Researcher: The site on this bacterial DUF2188 domain-containing protein mixes greasy and aromatic strand residues with charges of both signs. How can an antibody Fv cover the former while satisfying the latter?

Target: MASREQNEHKFTHWVTLPGGGRRYWLEISGRHGWYARYVKEVDATEQTTRFCQEIYNPSGELVEVHEKFPTDKGHRKVR

Starting Fv: VH: QVQLQQPGAEVVKPGASVRLSCKASGYNFTEDYMNWVKQRPGQGLEWIGNIIPYSGSTNHNEKFKSKATLTADTSSSTAYMQLSSLTSDDSAVYYCARGLDNIDDDHYWGQGTTLTVSS VL: DVQMTQSPASLSVSVGETVTITCRASENIFKLLAWYQQKQGKSPQLLVYAADKLAAGVPSRFSGSGSGTQYSLKINSLQSEDFGSYYCQHGYSTPITFGSGTKLEIK

The predicted pose of the binder on its target:
């Protein structure tokens, strides 16, 4: 089945989570050293449990999160 | 293969409502946003809104918030857009589309439904 | 809301010429930008995703570039089948918005 293979193809990095799920991510550069990560978490059966966009400043600090799945919560500052 | 099937044309009278459909196949319909886009003849593309079928959660372009109601039926893998209080300004091609976050090329458009609002 | 400013609105060029179309976003969209080609009476067709990645089956004479707020589509050695309308579209946030389009016509 293609779901895990599709996720590994679309997201260039991943780690295994407790319980056998995974967290995938893809980094996309912006300007002036800012970057975004698209983060997808799945359970052990590869069902999506979370999908979000994370915004990082040039120092590598997470400053903003946009939850997209299971519900779009808009952009939210971290702190 | 991903397919988004839309009826080719709809003709309706001013003041009526219409429900446009987009039947999806070939991917996990419930976990992915379905987008709706309007294009008036000879004009550009306007995003109307989207829905994630898993939760029914929607986002709208403010311009269309009172005009368009977005729903999804997960059992039939079909997204719907209801347009209310139709006027001639609503005459356009309406597309459904997935993958508009532009992360990857897992990206698909329906063929569009041409809506004509005519007395 | 992110505004997309696309230019030029139209171009009249000959087969074999090179064309550049630009889009400016009102804020950083982190390369979450697509370029589409649309032929009259057809749905938009994806050319470029993630600002600079070519969609499957798209000829290599097409290329995208840019980051942050400024993005470009370049078409080298135009072919007769390349005439039509072109749109950029950001996918960074809601509302999703499109550039106003560029009509590419044969001179």
């Amino acid at each position: 089945m293609a779901s895990r293979e599709q996720n590994e193809h679309k997201f260039t990095h991943w780690v295994t989570l407790p319980g056998g799920g995974r967290r995938y991510w893809l980094e996309i550069s912006g300007r002036h050293g800012w970057y975004a990560r698209y983060v997808k978490e799945v359970d052990a059966t590869e069902q999506t449990t979370r999908f979000c966009q994370e915004i990082y400043n040039p120092s590598g600090e997470l400053v903003e999160v946009h939850e997209k799945f299971p519900t779009d919560k808009g952009h939210r500052k971290v702190r | 293969q991903v397919q988004l099937q839309q009826p080719g044309a709809e003709v309706v009278k001013p003041g009526a409502s219409v429900r446009l459909s987009c039947k999806a196949s070939g991917y996990n319909f419930t976990e992915d946003y379905m987008n709706w886009v309007k294009q008036r003849p000879g004009q550009g593309l306007e995003w109307i809104g989207n829905i994630i079928p898993y939760s029914g959660s929607t986002n709208h372009n403010e311009k269309f918030k009172s005009k368009a109601t977005l729903t999804a039926d997960t059992s039939s893998s079909t997204a719907y857009m209801q347009l209310s209080s139709l006027t001639s300004d609503d005459s356009a091609v309406y597309y459904c589309a997935r993958g508009l976050d532009n992360i990857d090329d897992d990206h698909y458009w329906g063929q569009g439904t041409t809506l004509t609002v005519s007395s | 809301d992110v505004q997309m400013t696309q230019s030029p609105a139209s171009l009249s060029v000959s087969v074999g010429e090179t064309v550049t179309i630009t889009c400016r976003a009102s804020e950083n969209i982190f390369k979450l930008l697509a370029w589409y080609q649309q032929k009259q009476g057809k749905s938009p067709q994806l050319l470029v995703y993630a600002a600079d990645k070519l969609a499957a089956g798209v000829p290599s004479r097409f290329s995208g570039s840019g980051s942050g707020t400024q993005y470009s589509l370049k078409i080298n050695s135009l072919q007769s089948e390349d005439f039509g309308s072109y749109y950029c579209q950001h996918g960074y946030s809601t509302p999703i918005t499109f550039g106003s389009g560029t009509k590419l016509e044969i001179k």

Modeller: It needs nonpolar surfaces with well-placed polar partners beside them. Every structure and outcome here is predicted, and none is measured. Numbering is sequential along each chain. H: and L: mark the antibody's heavy and light chains, and unprefixed residues are the target's. Each round is compared with the template, the best design so far.

Researcher: Does H:S55->D + L:Y92->Q enhance binding?

Modeller: No, it reduces predicted binding. In the template, H:S55 hydrogen-bonds to the P70 backbone, while L:Y92 in CDR-L3 lies against Q53 and H75. Aspartate cannot donate that bond, but the variant has no reliable pose, so the cause is uncertain.

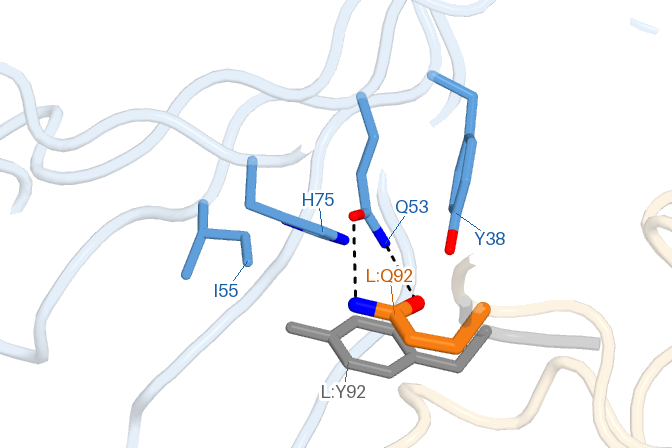
L:Y92->Q near Y38, Q53, I55 and H75, with the old side chain gray, the new one orange and target residues blue. The close-ups each come from a single predicted structure, whose polar contacts are dashed; only those that persist from model to model count as bonds in the text.

Researcher: Is H:S57->Y + L:F30->N an upgrade?

Modeller: No, it's a predicted downgrade, with no trustworthy pose. H:S57 touches T71, and L:F30 in CDR-L1 nestles among G30, W34, Y35, A36 and I55. A small polar amide probably suits that hydrophobic patch poorly, though either mutation could be responsible.

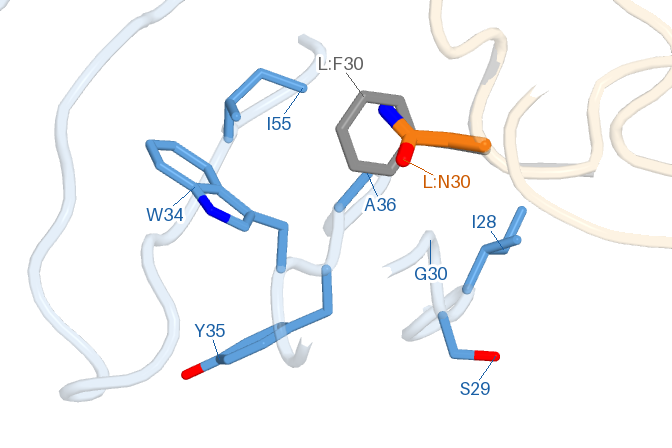
L:F30->N laid onto the earlier design's pose, near W34, Y35, A36 and I55.

Researcher: Is L:S93->R deleterious to binding?

Modeller: No, it is predicted to be highly advantageous, and it enters the template. The CDR-L3 serine only grazes H75. Arginine rests against that histidine and forms a salt bridge with E64, so its length and positive charge probably explain the gain.

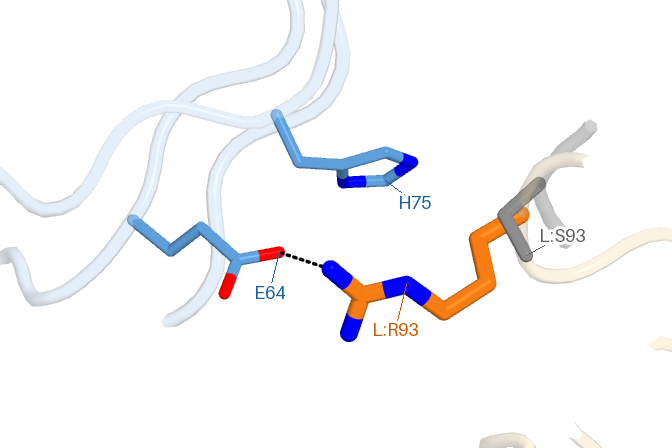
L:S93->R with E64 and H75.

Researcher: Suppose H:I52->L + L:Y92->Q were present. Would this be a poorer binder?

Modeller: Yes, a poorer one in the prediction. H:L52 in CDR-H2 meets F69 as the isoleucine does. L:Q92 hydrogen-bonds to Q53 but gives up the tyrosine's packing there. These modest differences don't settle which mutation costs more.

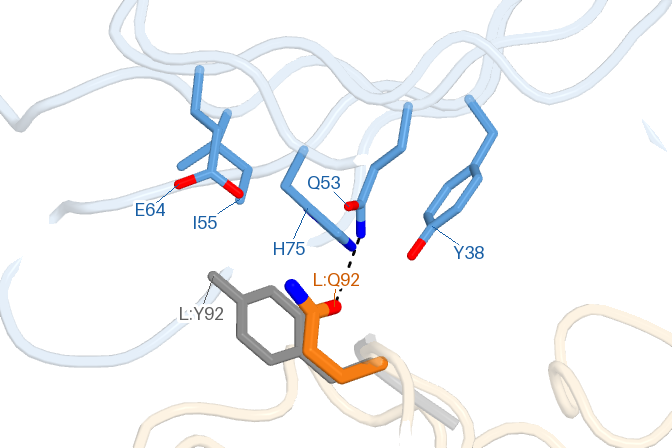
L:Y92->Q near Q53, I55, E64 and H75.

Researcher: How would you classify H:I103->M + L:T94->Y?

Modeller: As strongly affinity-reducing in the model. At position 103 in CDR-H3, methionine keeps Y38 and trades K10 for F11. L:T94 hardly reaches H75, whereas tyrosine leans on H66 and hydrogen-bonds to D72. H:S57 loses its packing against D72, but the contacts don't explain so large a drop.

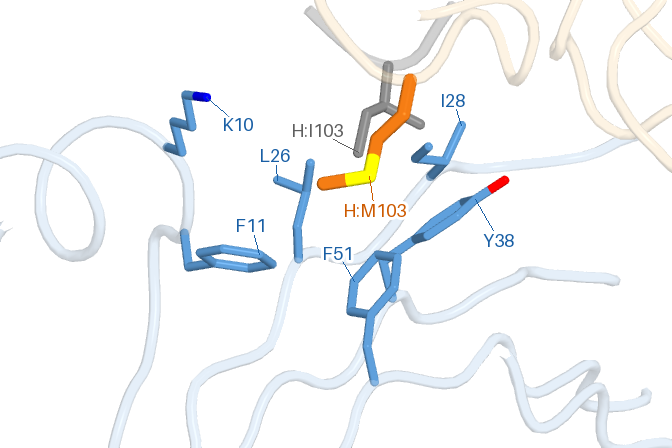
H:I103->M near K10, F11 and Y38.

Researcher: With H:N102->R + H:I103->Y, would you call the binder stronger or weaker?

Modeller: Stronger, as predicted, and both mutations join the template. H:I103 touches K10 and Y38, while tyrosine spreads across L26, I28 and Y38, a hydrophobic surface that plausibly suits a broad ring. H:N102 has no lasting contact, and arginine puts a like charge near K10. However, H:D101 and H:D106 gain salt bridges to K68 and K10 respectively. Neither mutation can take sole credit.

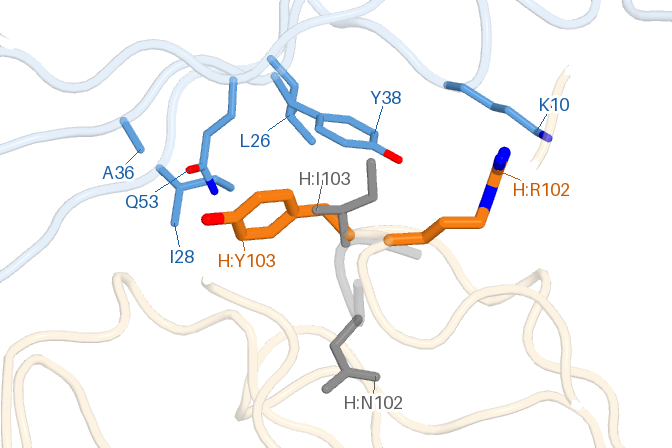
H:N102->R + H:I103->Y near K10, L26, I28 and Y38.

Researcher: Does H:E31->Q + H:S57->R enhance binding?

Modeller: No, predicted binding falls sharply, and the pose is unresolved. H:E31 in CDR-H1 hydrogen-bonds to T48 and touches F69. H:S57 in CDR-H2 now sits against D72 and bonds to its backbone. Removing the charge or enlarging the serine might disturb these contacts.

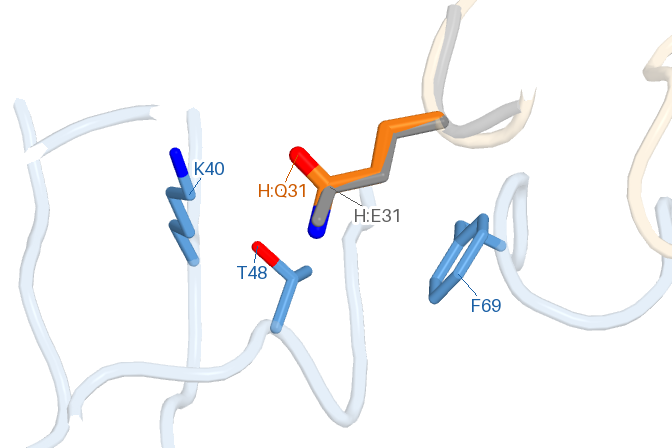
H:E31->Q laid onto the earlier design's pose, near K40, T48 and F69.

Researcher: Is H:N59->H + H:D101->Y an upgrade over the template?

Modeller: No, it's a large computed downgrade, without a dependable pose. H:N59 hydrogen-bonds to D72, and H:D101 pairs with K68. Tyrosine cannot form that salt bridge, which may account for part of the loss.

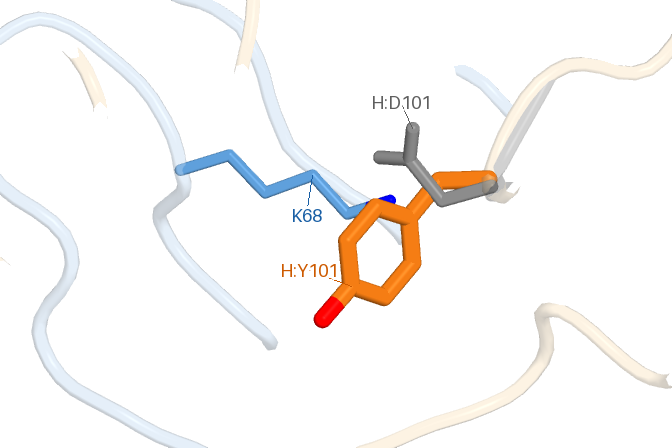
H:D101->Y laid onto the earlier design's pose, beside K68.

Researcher: Is H:N28->Y + H:S57->V deleterious?

Modeller: Yes, it is predicted to be severely so, and no convincing pose emerges. H:N28 in CDR-H1 has no stable contact to lose. Valine removes the H:S57 hydroxyl beside D72, a possible cause, though the tyrosine's effect is unknown.

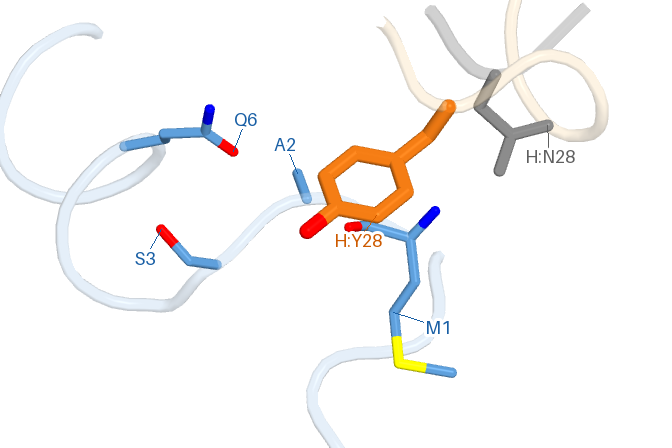
H:N28->Y with M1, A2, S3 and Q6.

Researcher: Suppose we had H:S57->Q + H:D104->W. Would the binder become poorer?

Modeller: Yes, it is expected to be poorer. H:Q57 preserves the serine's contacts with D72. In CDR-H3, tryptophan bonds to the K10 backbone and lies against K10, F11, L26, Y38 and F51, but it sacrifices the aspartate's salt bridge to K10. Charge pairing may matter more here than added surface.

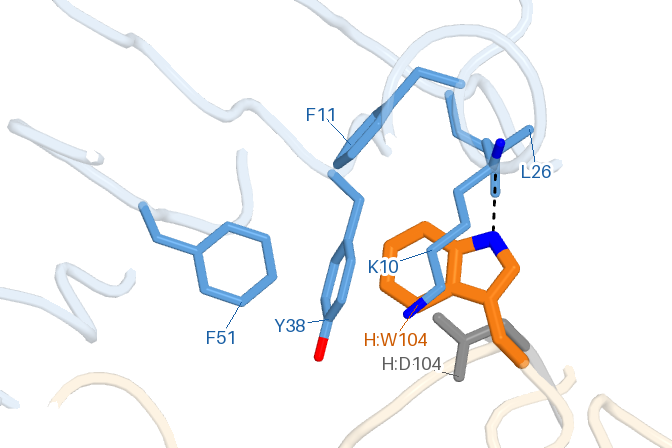
H:D104->W among K10, F11, L26, Y38 and F51.

Researcher: Is H:S57->I + L:R93->N affinity-enhancing, affinity-reducing or neutral?

Modeller: Heavily affinity-reducing by prediction, with no credible pose. Isoleucine puts a nonpolar branch where serine meets D72. Asparagine is short and neutral, so it is unlikely to replace the arginine's contacts with E64 and H75.

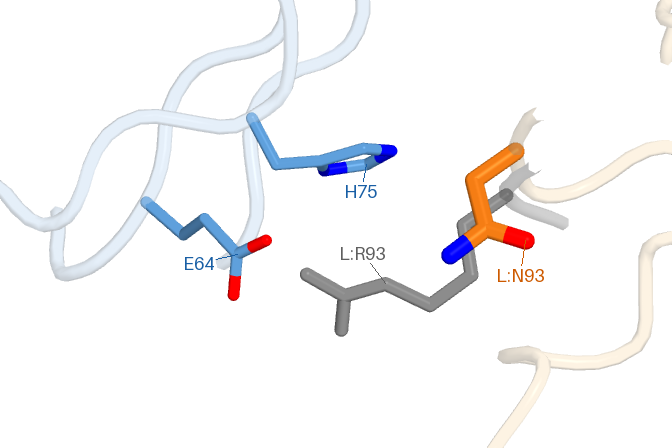
L:R93->N with E64 and H75.

Researcher: Would L:K31->R + L:R93->S give a stronger or weaker binder?

Modeller: A much weaker one, according to the model. L:R31 in CDR-L1 touches I28 just as lysine does. L:S93 loses the E64 salt bridge and only brushes H75. New hydrogen bonds elsewhere apparently don't compensate, which fits the gain from introducing L:R93 alone.

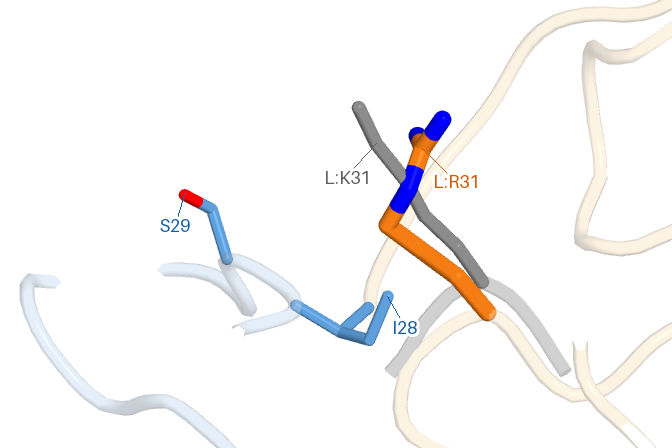
L:K31->R near I28 and S29.

Researcher: Does H:I52->L + H:Y54->L enhance binding?

Modeller: No, it greatly reduces predicted binding and leaves the pose uncertain. H:I52 only skims K68, F69 and P70 in this template, whereas H:Y54 rests on F69 and P70. Aromatic rings pack well against both phenylalanine and proline, so losing the tyrosine is a plausible cause.

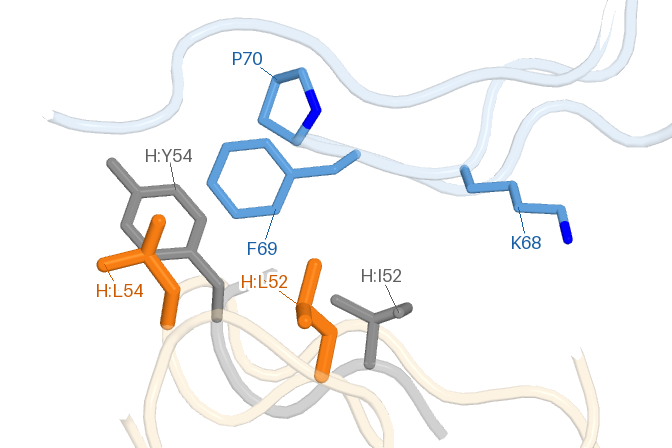
H:I52->L + H:Y54->L near K68, F69 and P70.

Researcher: Is L:N28->G + L:Y92->Q an upgrade?

Modeller: Yes, it's a predicted upgrade, and the template takes both. Glycine in CDR-L1 gives up most of the asparagine's contact with R31. L:Y92 lies against Q53 and I55, while glutamine hydrogen-bonds to Q53 and, through its own backbone, to H75. The same glutamine appears in earlier losing pairs, so its value may depend on context, or the glycine may supply the gain.

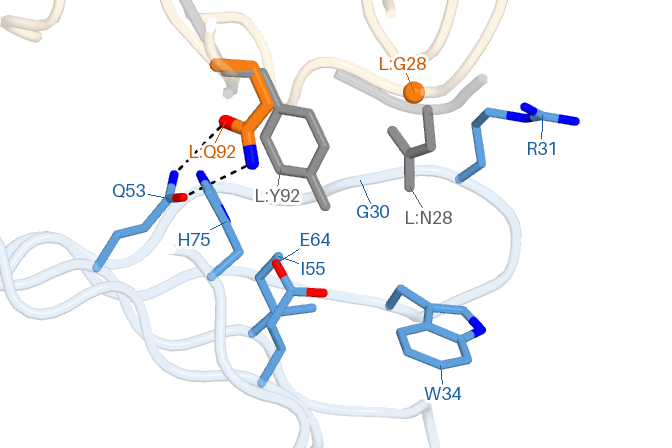
L:N28->G + L:Y92->Q near R31, Q53, I55 and H75.

Researcher: Is H:Y33->D + H:Y103->V deleterious?

Modeller: Yes, the computed penalty is large. H:Y33 in CDR-H1 lies against K68 and D72 and hydrogen-bonds to the latter. Aspartate holds no lasting contact, perhaps because it is short and repelled by D72. H:V103 keeps Y38 but swaps I28 for L26, and the salt bridges to K68 and E64 also disappear.

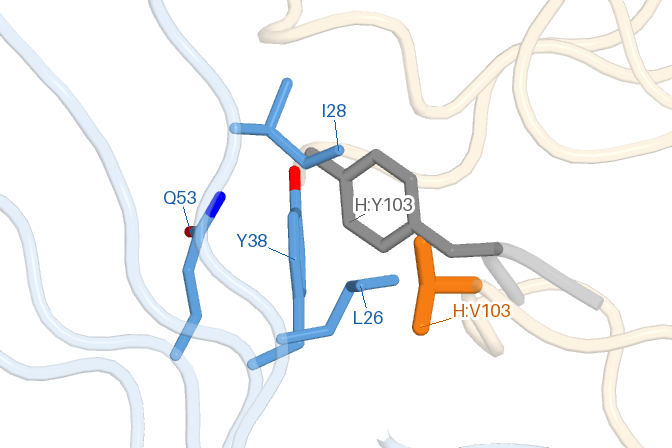
H:Y103->V near L26, I28, Y38 and Q53.

Researcher: Suppose H:S57->G + H:Y103->L were present. Would this be a poorer binder?

Modeller: Yes, far poorer in the prediction. Glycine loses the serine's hold on D72, and H:S55 slips off T71. H:L103 still reaches I28 and Y38, which points toward the glycine, although leucine may also cover that surface less well than tyrosine.

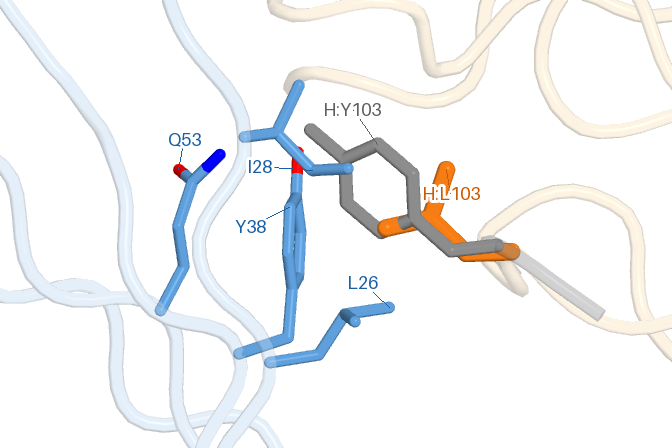
H:Y103->L near L26, I28, Y38 and Q53.

Researcher: Which design is best overall, and what does this target want?

Modeller: The best carries H:N102->R + H:I103->Y + L:N28->G + L:Y92->Q + L:S93->R. It is predicted to bind far better than the start, with a confidently modelled interface.

Final Fv: VH: QVQLQQPGAEVVKPGASVRLSCKASGYNFTEDYMNWVKQRPGQGLEWIGNIIPYSGSTNHNEKFKSKATLTADTSSSTAYMQLSSLTSDDSAVYYCARGLDRYDDDHYWGQGTTLTVSS VL: DVQMTQSPASLSVSVGETVTITCRASEGIFKLLAWYQQKQGKSPQLLVYAADKLAAGVPSRFSGSGSGTQYSLKINSLQSEDFGSYYCQHGQRTPITFGSGTKLEIK

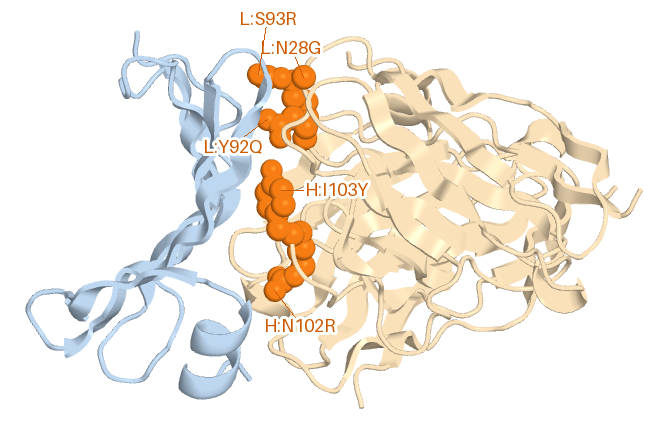
The whole final complex, with the target pale blue, the binder pale orange and side chains that differ from the start as orange spheres.

The predictions most clearly favor a long, positive side chain at L:93, reaching E64 and H75. The other preferences come from paired mutations and are less certain.

They favor aromatic rings at L:30 by W34 and I55, H:103 over I28 and Y38, H:54 on F69 and P70, and H:33 against K68 and D72. Acidic residues suit the lysines, with H:D101 facing K68 and H:D104 and H:D106 near K10. H:E31 bonds to T48, while the small polar H:S55, H:S57 and H:N59 engage the loop from P70 to D72. L:Q92 suits Q53 in the company of L:G28.

The predictions argue against shrinking those rings, trading salt bridges for bulk, or replacing H:S57, since every pair that changes it fares worse.